Single-mutation series of a nanobody designed against ribonuclease HII

The target was ribonuclease HII from Bordetella avium.

Target sequence: MAQADLFGDAAYPDQGVAGVDEAGRGPLAGAVYAAAVILDPQRPIDGLADSKVLKAERRERLAEQIKAQALSWCIACASTDEIDSMNILRATLLAMQRAVEGLNQLPSLALVDGNQAPRLRCAVQTIIKGDALVPAISAASILAKTARDAELQRLHALYPQYGFDQHKGYGTALHLARLREYGPCPEHRRSFAPIKAFGISA

Starting nanobody, numbered sequentially along the chain: EVQLVESGGRLVRTGGSLRLSCAASGSISNIDLMGWFRQAPGKEREVVALIKTSDGSTWHADFVKGRFTISRDNAKNTVYLQMNSLKPEDTAVYYCAAVNHARGFGYWGQGTQVTVSS

Backbone model:
Amino acid sequence: MAQADLFGDAAYPDQGVAGVDEAGRGPLAGAVYAAAVILDPQRPIDGLADSKVLKAERRERLAEQIKAQALSWCIACASTDEIDSMNILRATLLAMQRAVEGLNQLPSLALVDGNQAPRLRCAVQTIIKGDALVPAISAASILAKTARDAELQRLHALYPQYGFDQHKGYGTALHLARLREYGPCPEHRRSFAPIKAFGISA
Amino acid sequence: EVQLVESGGRLVRTGGSLRLSCAASGSISNIDLMGWFRQAPGKEREVVALIKTSDGSTWHADFVKGRFTISRDNAKNTVYLQMNSLKPEDTAVYYCAAVNHARGFGYWGQGTQVTVSS
């Protein structure tokens, strides 16, 4: 018989505890991403706690392992148009909501990195620096970051003049220099201050 | 296999104090995170406090900040919740939980009842 009867419905059919995190609030270009993950207690994944210091190659391998072994996961985003129309905070919360809603089942509780919670159909609590503390949040962080990095690689192929493959849309010296030289592209966040400076060229 | 046994829940008056204990046994060498959850009647389960076993760093929910303190005795593999300035809203079943580093919250205790009377 299922262990759920002994310990309630916590491990198998009970939707579990989801970890939620975003990537890409600060960049000047590209969508903001979020992920939600429910880990499988029967299929452990080593190395999640150190996700912030991982080299890109290891992070990508962990992302594949998470997708293969998690009970449920979803990656979602909010576009630059959505960021511009509602603001970065609300767009981030929307991406998080989409990620949780895209899970195979509604979790019993969503643990969200940071200090702002999306509106969800399940219980939600925020955990500051949760990606360093809670393995499911660490997994969500890895999925959100790897998906966003891949999108910025694609954007680099479309707009190679900005260096998106290096700075991933962040306002580095290189990125700002290329903005001054070439002006913004369609994937720049028109509502962000450095991009607003170009006004009608956006 | 990890087993978690909570103890210390009882009836206390508003403003009182209480200390909960959670003893971990079994295959405990791979536990990275322990914590306390609670569930009041008619409410969903919520996380109260967490402690990372590797460096002792802690997290507390805002609704208990300044009142509850999580701590751990490494030698006994026991996690405590010191509960001060108790309020009727703290009435709940309190559950100990543990996480293997690579898993979610996969281990839960049976719960201990805390009742705070006015």

All structures and binding outcomes described here were predicted by computation, and none came from an assay.

Trial 1 put isoleucine in place of Ala102, in the nanobody's CDR3 loop. In this variant, the predicted hold on the target was weaker than in the starting design, which remained the current lead. The mutation added a branched hydrophobic group, but neither design could be placed reliably on the target, so contacts offered no explanation.

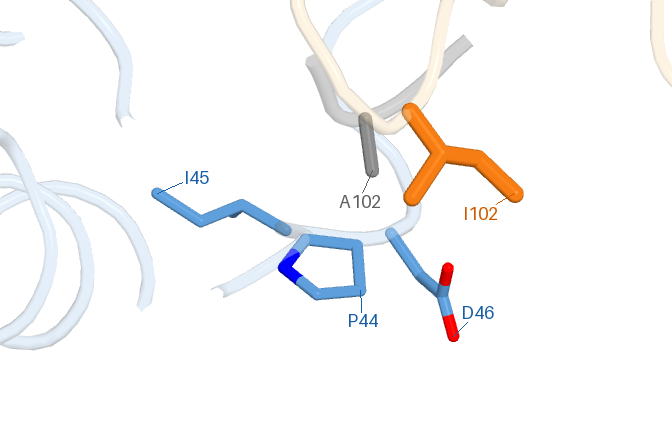
Isoleucine in place of nanobody Ala102, with the old side chain in gray, the new one in orange and target Pro44, Ile45 and Asp46 in blue. Each close-up shows one of several predicted models, with close polar atoms joined by dashes; the text goes by what most predictions agree on, which may be fewer bonds.

In trial 2, isoleucine in place of Leu33, in CDR1, weakened the predicted affinity, and leucine was retained. These residues are equal in size, but isoleucine branches closer to the backbone. Shape may therefore have mattered, although the binding geometry was uncertain for both designs.

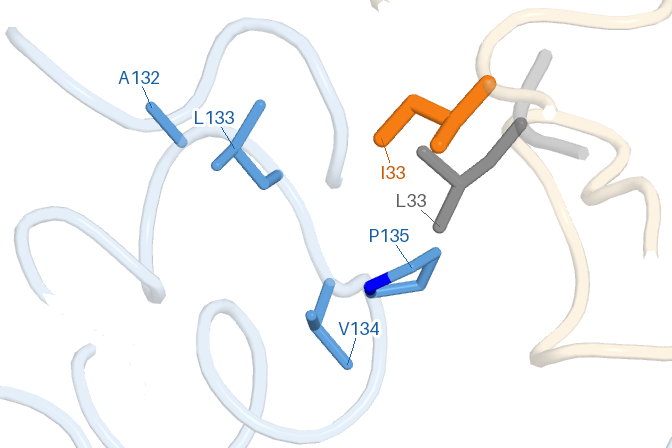
Isoleucine in place of nanobody Leu33, with target Ala132, Leu133, Val134 and Pro135.

Trial 3 introduced arginine in place of Gly104, in CDR3. This variant was expected to bind more weakly than the current lead and was set aside. A long, positively charged side chain appeared where there had been none, but without a dependable model of either complex, its contacts were unknown.

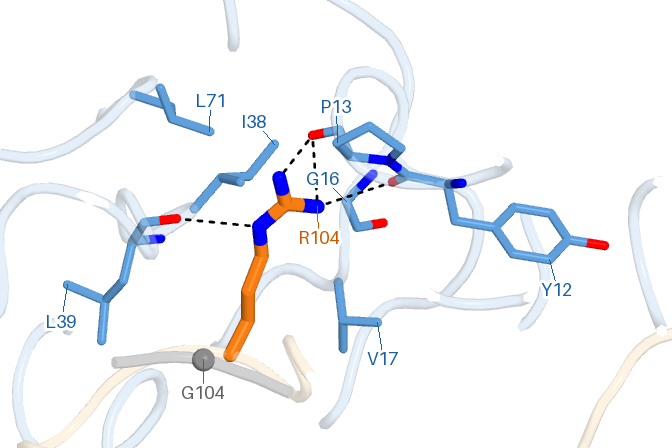
Arginine in place of nanobody Gly104, with target residues including Tyr12, Val17, Ile38 and Leu39.

With leucine in place of Ala102 in trial 4, the nanobody's modelled grip on the target was looser, and alanine stayed. Neither design had a well-defined orientation on the target. Since leucine and isoleucine both fared worse at this CDR3 position, added bulk seemed a likelier cause than the point of branching.

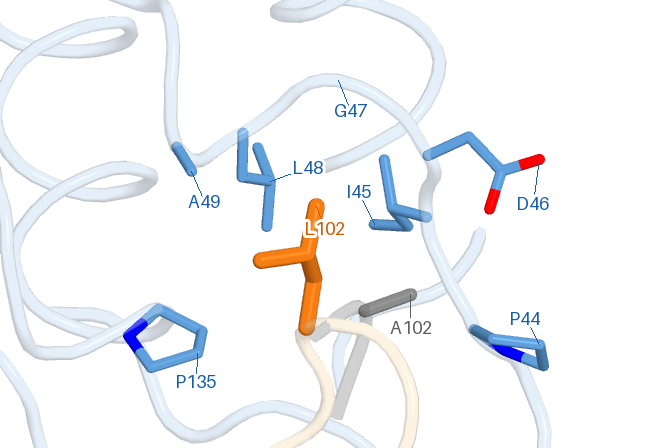
Leucine in place of nanobody Ala102, with target Pro44 through Ala49 and Pro135.

Trial 5, isoleucine in place of Gly104, lowered the computed affinity and was not carried forward. Both complexes were too uncertain to interpret. A charged and a hydrophobic replacement had now each been unfavorable, suggesting that this part of CDR3 needed glycine's small size or backbone freedom.

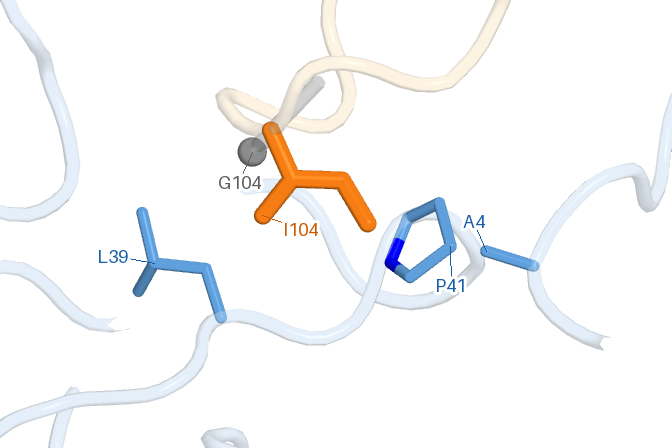
Isoleucine in place of nanobody Gly104, with target Ala4, Leu39 and Pro41.

Trial 6 put alanine in place of Trp59, in CDR2. The variant was predicted to bind less tightly than the current lead, so tryptophan was kept. Removing the indole ring took away a broad surface available for hydrophobic packing, though neither model established which target residues it might meet.

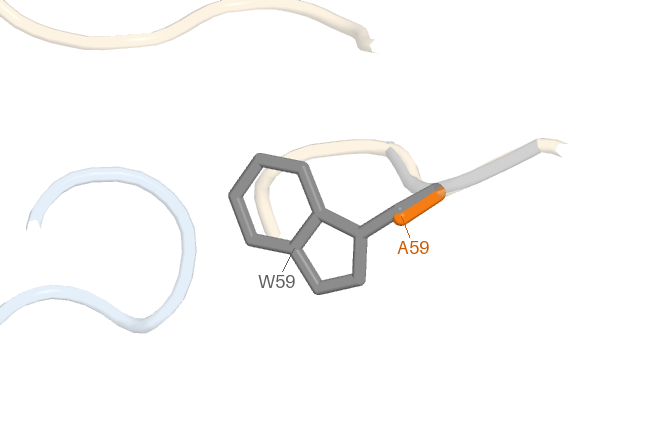
Alanine in place of nanobody Trp59, with the old binder laid onto the new pose and no target residue near enough to be drawn.

In trial 7, with leucine in place of Gly106 in CDR3, the predicted hold on the target was weaker, and the current lead was unchanged. Leucine both occupies more room and restricts the backbone more than glycine. Either could have contributed, but no trustworthy contacts were available to distinguish them.

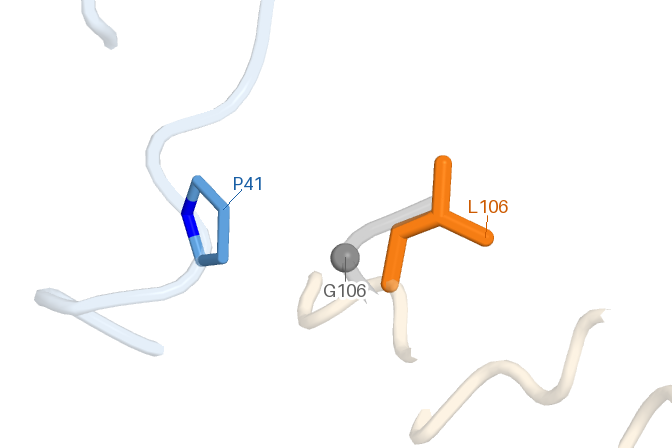
Leucine in place of nanobody Gly106, with target Pro41.

In trial 8, phenylalanine in place of Arg103 reduced the predicted affinity and was dropped. This CDR3 mutation exchanged a flexible, charged hydrogen-bond donor for a rigid, nonpolar ring. The nanobody's placement was doubtful before and after, leaving the loss structurally unexplained.

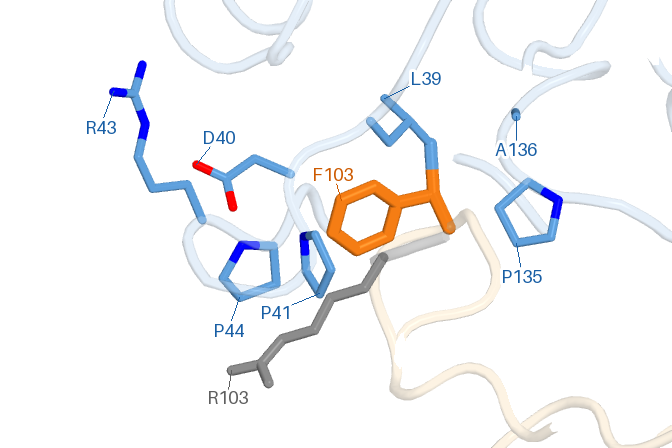
Phenylalanine in place of nanobody Arg103, with target residues including Leu39, Pro41, Pro44 and Pro135.

Trial 9 put valine in place of Ala102. The variant was expected to bind more weakly than the current lead and was not retained. Although the interface remained undefined, three larger hydrophobic residues had now ranked below alanine, consistent with limited room at this point in CDR3.

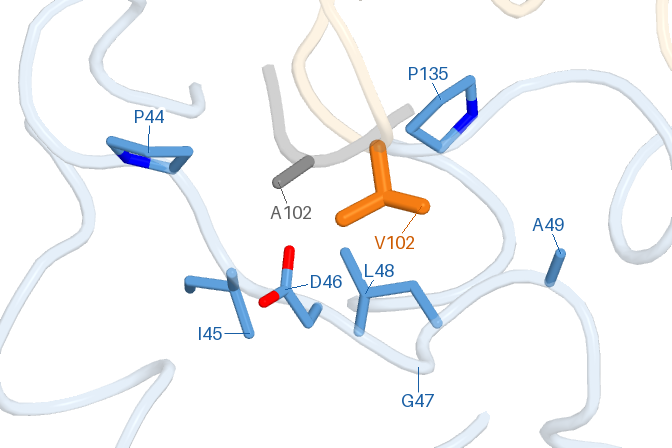
Valine in place of nanobody Ala102, with target Pro44 through Ala49 and Pro135.

With serine in place of Trp59 in trial 10, the nanobody's computed hold was weaker, and tryptophan stayed. Neither complex was modelled with confidence. A small polar residue, like the small nonpolar alanine, apparently could not supply what the large ring contributed to CDR2.

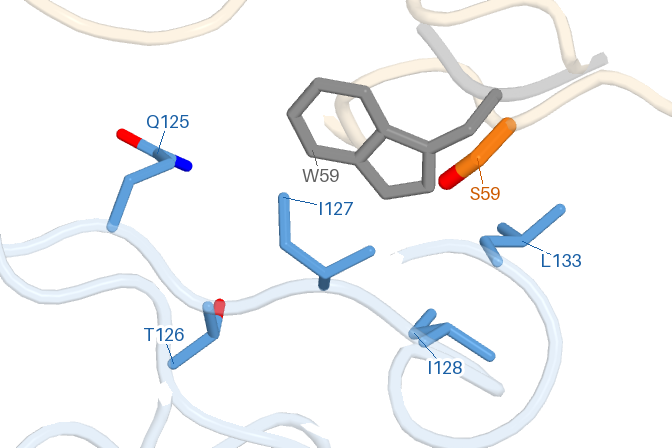
Serine in place of nanobody Trp59, with target Gln125 through Ile128 and Leu133.

Trial 11, valine in place of Lys52 in CDR2, weakened the modelled affinity and left the current lead as it was. Valine lacks both the reach of lysine and its charged amino group. With no settled binding mode for either design, the cost could not be assigned to a specific interaction.

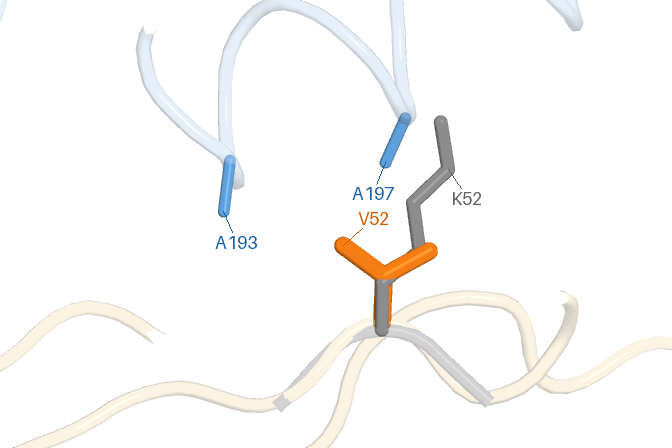
Valine in place of nanobody Lys52, with the old binder laid onto the new pose and target Ala193 and Ala197 drawn.

Trial 12 introduced isoleucine in place of His101, in CDR3. This variant was predicted to bind less tightly than the current lead and was discarded. A polar ring capable of hydrogen bonding became a purely aliphatic group, but the models were too unreliable to show why that mattered.

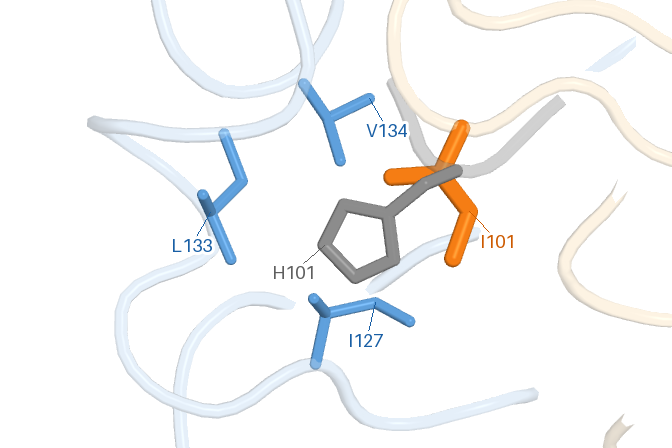
Isoleucine in place of nanobody His101, with the old binder laid onto the new pose and target Ile127, Leu133 and Val134 drawn.

In trial 13, with isoleucine in place of Trp59, the nanobody's predicted grip was weaker, and the starting design remained the current lead. Contacts were again undetermined. Alongside the alanine and serine variants, this suggested that hydrophobicity alone was insufficient and that the size or flat face of tryptophan mattered.

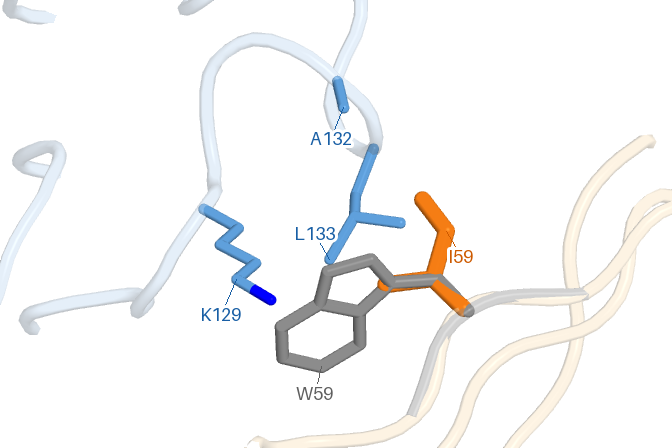
Isoleucine in place of nanobody Trp59, with the old binder laid onto the new pose and target Lys129, Ala132 and Leu133 drawn.

In trial 14, glycine in place of Ala102 greatly improved the predicted affinity, and the variant became the current lead. Whereas the alanine design had no reliable placement, this one adopted a defined binding mode, in which the backbone of nanobody Gly102 formed a hydrogen bond with the backbone of Ile45, in a target loop. Such a bond requires two main chains to approach closely and at a suitable angle. Removing the methyl group may have made room for that approach or allowed CDR3 a conformation that other residues adopt poorly. Either reading also fitted the losses with isoleucine, leucine and valine.

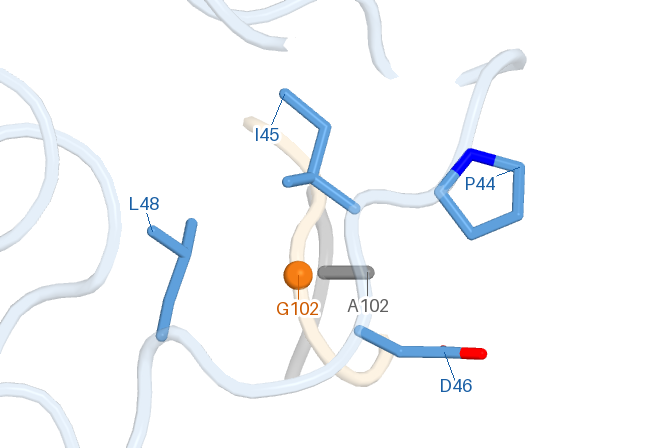
Glycine in place of nanobody Ala102, with target Pro44, Ile45, Asp46 and Leu48.

Trial 15 put valine in place of Leu33 in the nanobody now carrying Gly102. The variant was expected to bind far more weakly than the current lead and was rejected. Leu33 had rested against target Leu133 and Val134, a hydrophobic pair well suited to an aliphatic partner, and with valine the complex could no longer be modelled reliably. Valine may have been too short to reach this surface. Because isoleucine had also been unfavorable in the starting design, branching next to the backbone was a plausible shared drawback.

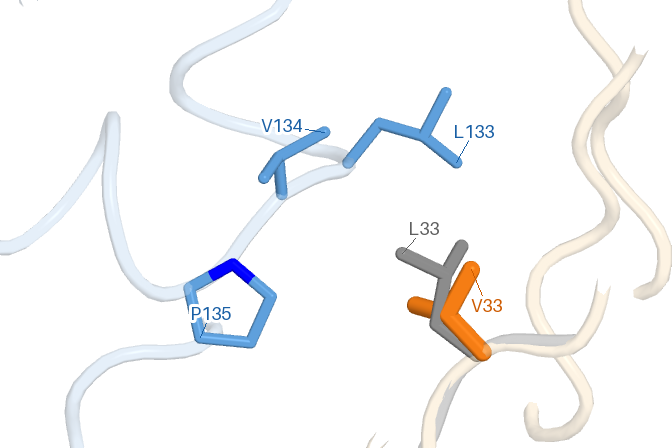
Valine in place of nanobody Leu33, with target Leu133, Val134 and Pro135.

With tyrosine in place of Gly104 in trial 16, the nanobody's predicted hold was much weaker, and glycine was retained. In the current lead, Gly104 only grazed target Leu39, Asp40 and Pro41, while the tyrosine variant had no well-defined binding mode. Light contact evidently did not imply room for a large ring. As with arginine and isoleucine, the side chain may have crowded the interface or disturbed the shape of CDR3.

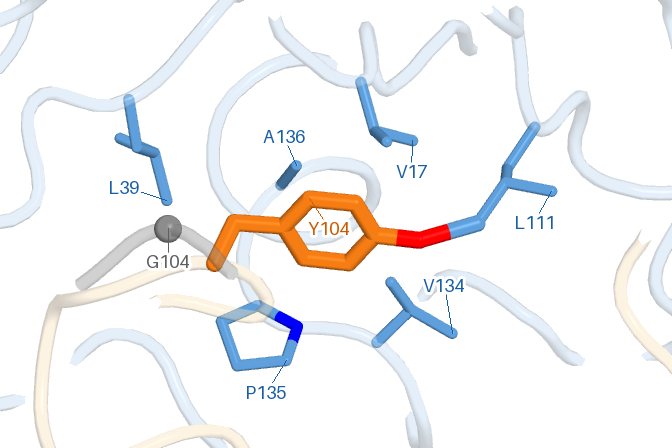
Tyrosine in place of nanobody Gly104, with target residues including Val17, Leu39, Leu111 and Pro135.

Trial 17, serine in place of Gly106, lowered the computed affinity and was not carried forward. Both nanobody residues made only marginal contact with target Pro41, so the contacts did not explain the difference. Since small, polar serine and bulky leucine were each unfavorable, glycine may have served mainly to support the conformation of CDR3.

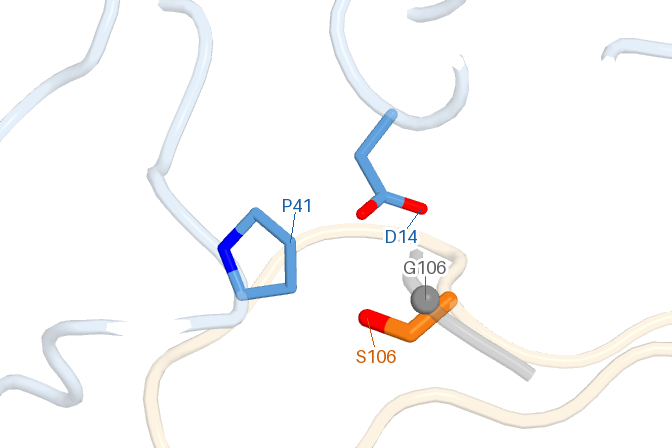
Serine in place of nanobody Gly106, with target Asp14 and Pro41.

Trial 18 put serine in place of Arg103, in CDR3. The variant was expected to bind far more tightly than the current lead and replaced it. Arginine had donated a hydrogen bond to the backbone of target Pro41 and lain against Pro41, Gln42 and Pro44. Serine kept contact with both prolines but lost the hydrogen bond and the Gln42 contact, so no new interaction accounted for the gain. A compact residue may have fitted this target loop more easily, without the cost of immobilizing a long side chain. That would agree with the loss seen for bulky phenylalanine, although that mutation was tested without Gly102.

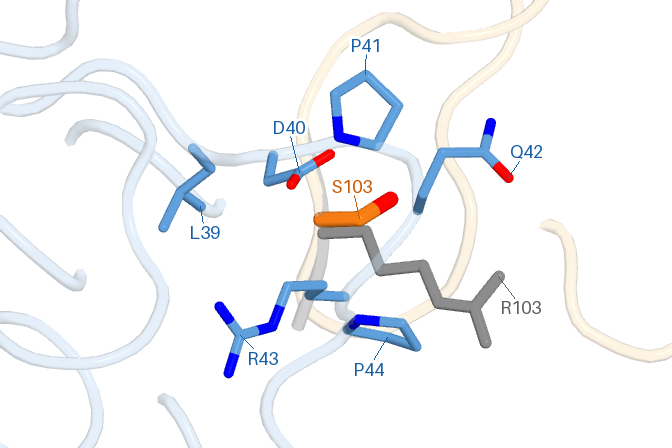
Serine in place of nanobody Arg103, with target Leu39 through Pro44.

The best design overall carried glycine in place of Ala102 and serine in place of Arg103. It was predicted to bind far more tightly than the starting nanobody, and its interface was modelled with confidence.

Final sequence: EVQLVESGGRLVRTGGSLRLSCAASGSISNIDLMGWFRQAPGKEREVVALIKTSDGSTWHADFVKGRFTISRDNAKNTVYLQMNSLKPEDTAVYYCAAVNHGSGFGYWGQGTQVTVSS

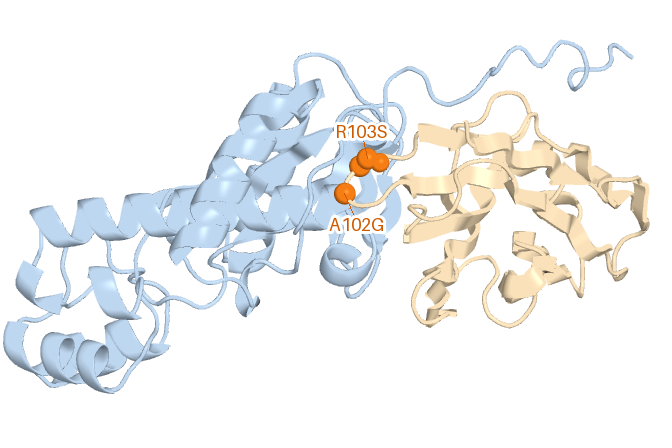
The whole final complex, with the target in pale blue, the nanobody in pale orange and the mutated positions, Gly102 and Ser103, as orange spheres.

Taken together, the predictions favored a compact CDR3 lying close to the target loop from Pro41 to Asp46. Nanobody position 102 did best as glycine, bonded through its backbone to target Ile45, and position 103 as serine, set against target Pro41 and Pro44. Nanobody His101, which contacted target Asp46, was preferred to isoleucine, and glycine outranked every replacement tried at 104 and 106.

The models also favored well-fitted coverage of the hydrophobic patch around target Leu133. Nanobody Leu33 met target Leu133 and Val134, the broad ring of Trp59 covered target Ile127 and Leu133, and Lys52 lay along target Leu133 while hydrogen bonding to the backbone of target Ala132. Nanobody Leu50 and Val99 added contacts with target Leu133 and Pro135, respectively, but were not varied.

The rest of the modelled interface was likewise untested by mutation. Among the nanobody's aromatic residues, Phe37 met target Leu109, Phe105 met target Val17 and Leu111, and Trp108 met target Tyr12. Framework Glu44 and Arg45 hydrogen bonded to the backbones of target Ala123 and Ala11, respectively, and the backbone of framework Val47 bonded to target Gln125.

For a binder at this site, the predictions thus favored leucine at 33, lysine at 52, tryptophan at 59, histidine at 101, serine at 103 and glycine at 102, 104 and 106. They weighed against branching near the backbone at 33, smaller residues at 59, aliphatic replacements at 52 and 101, and added bulk at 102, 103, 104 or 106.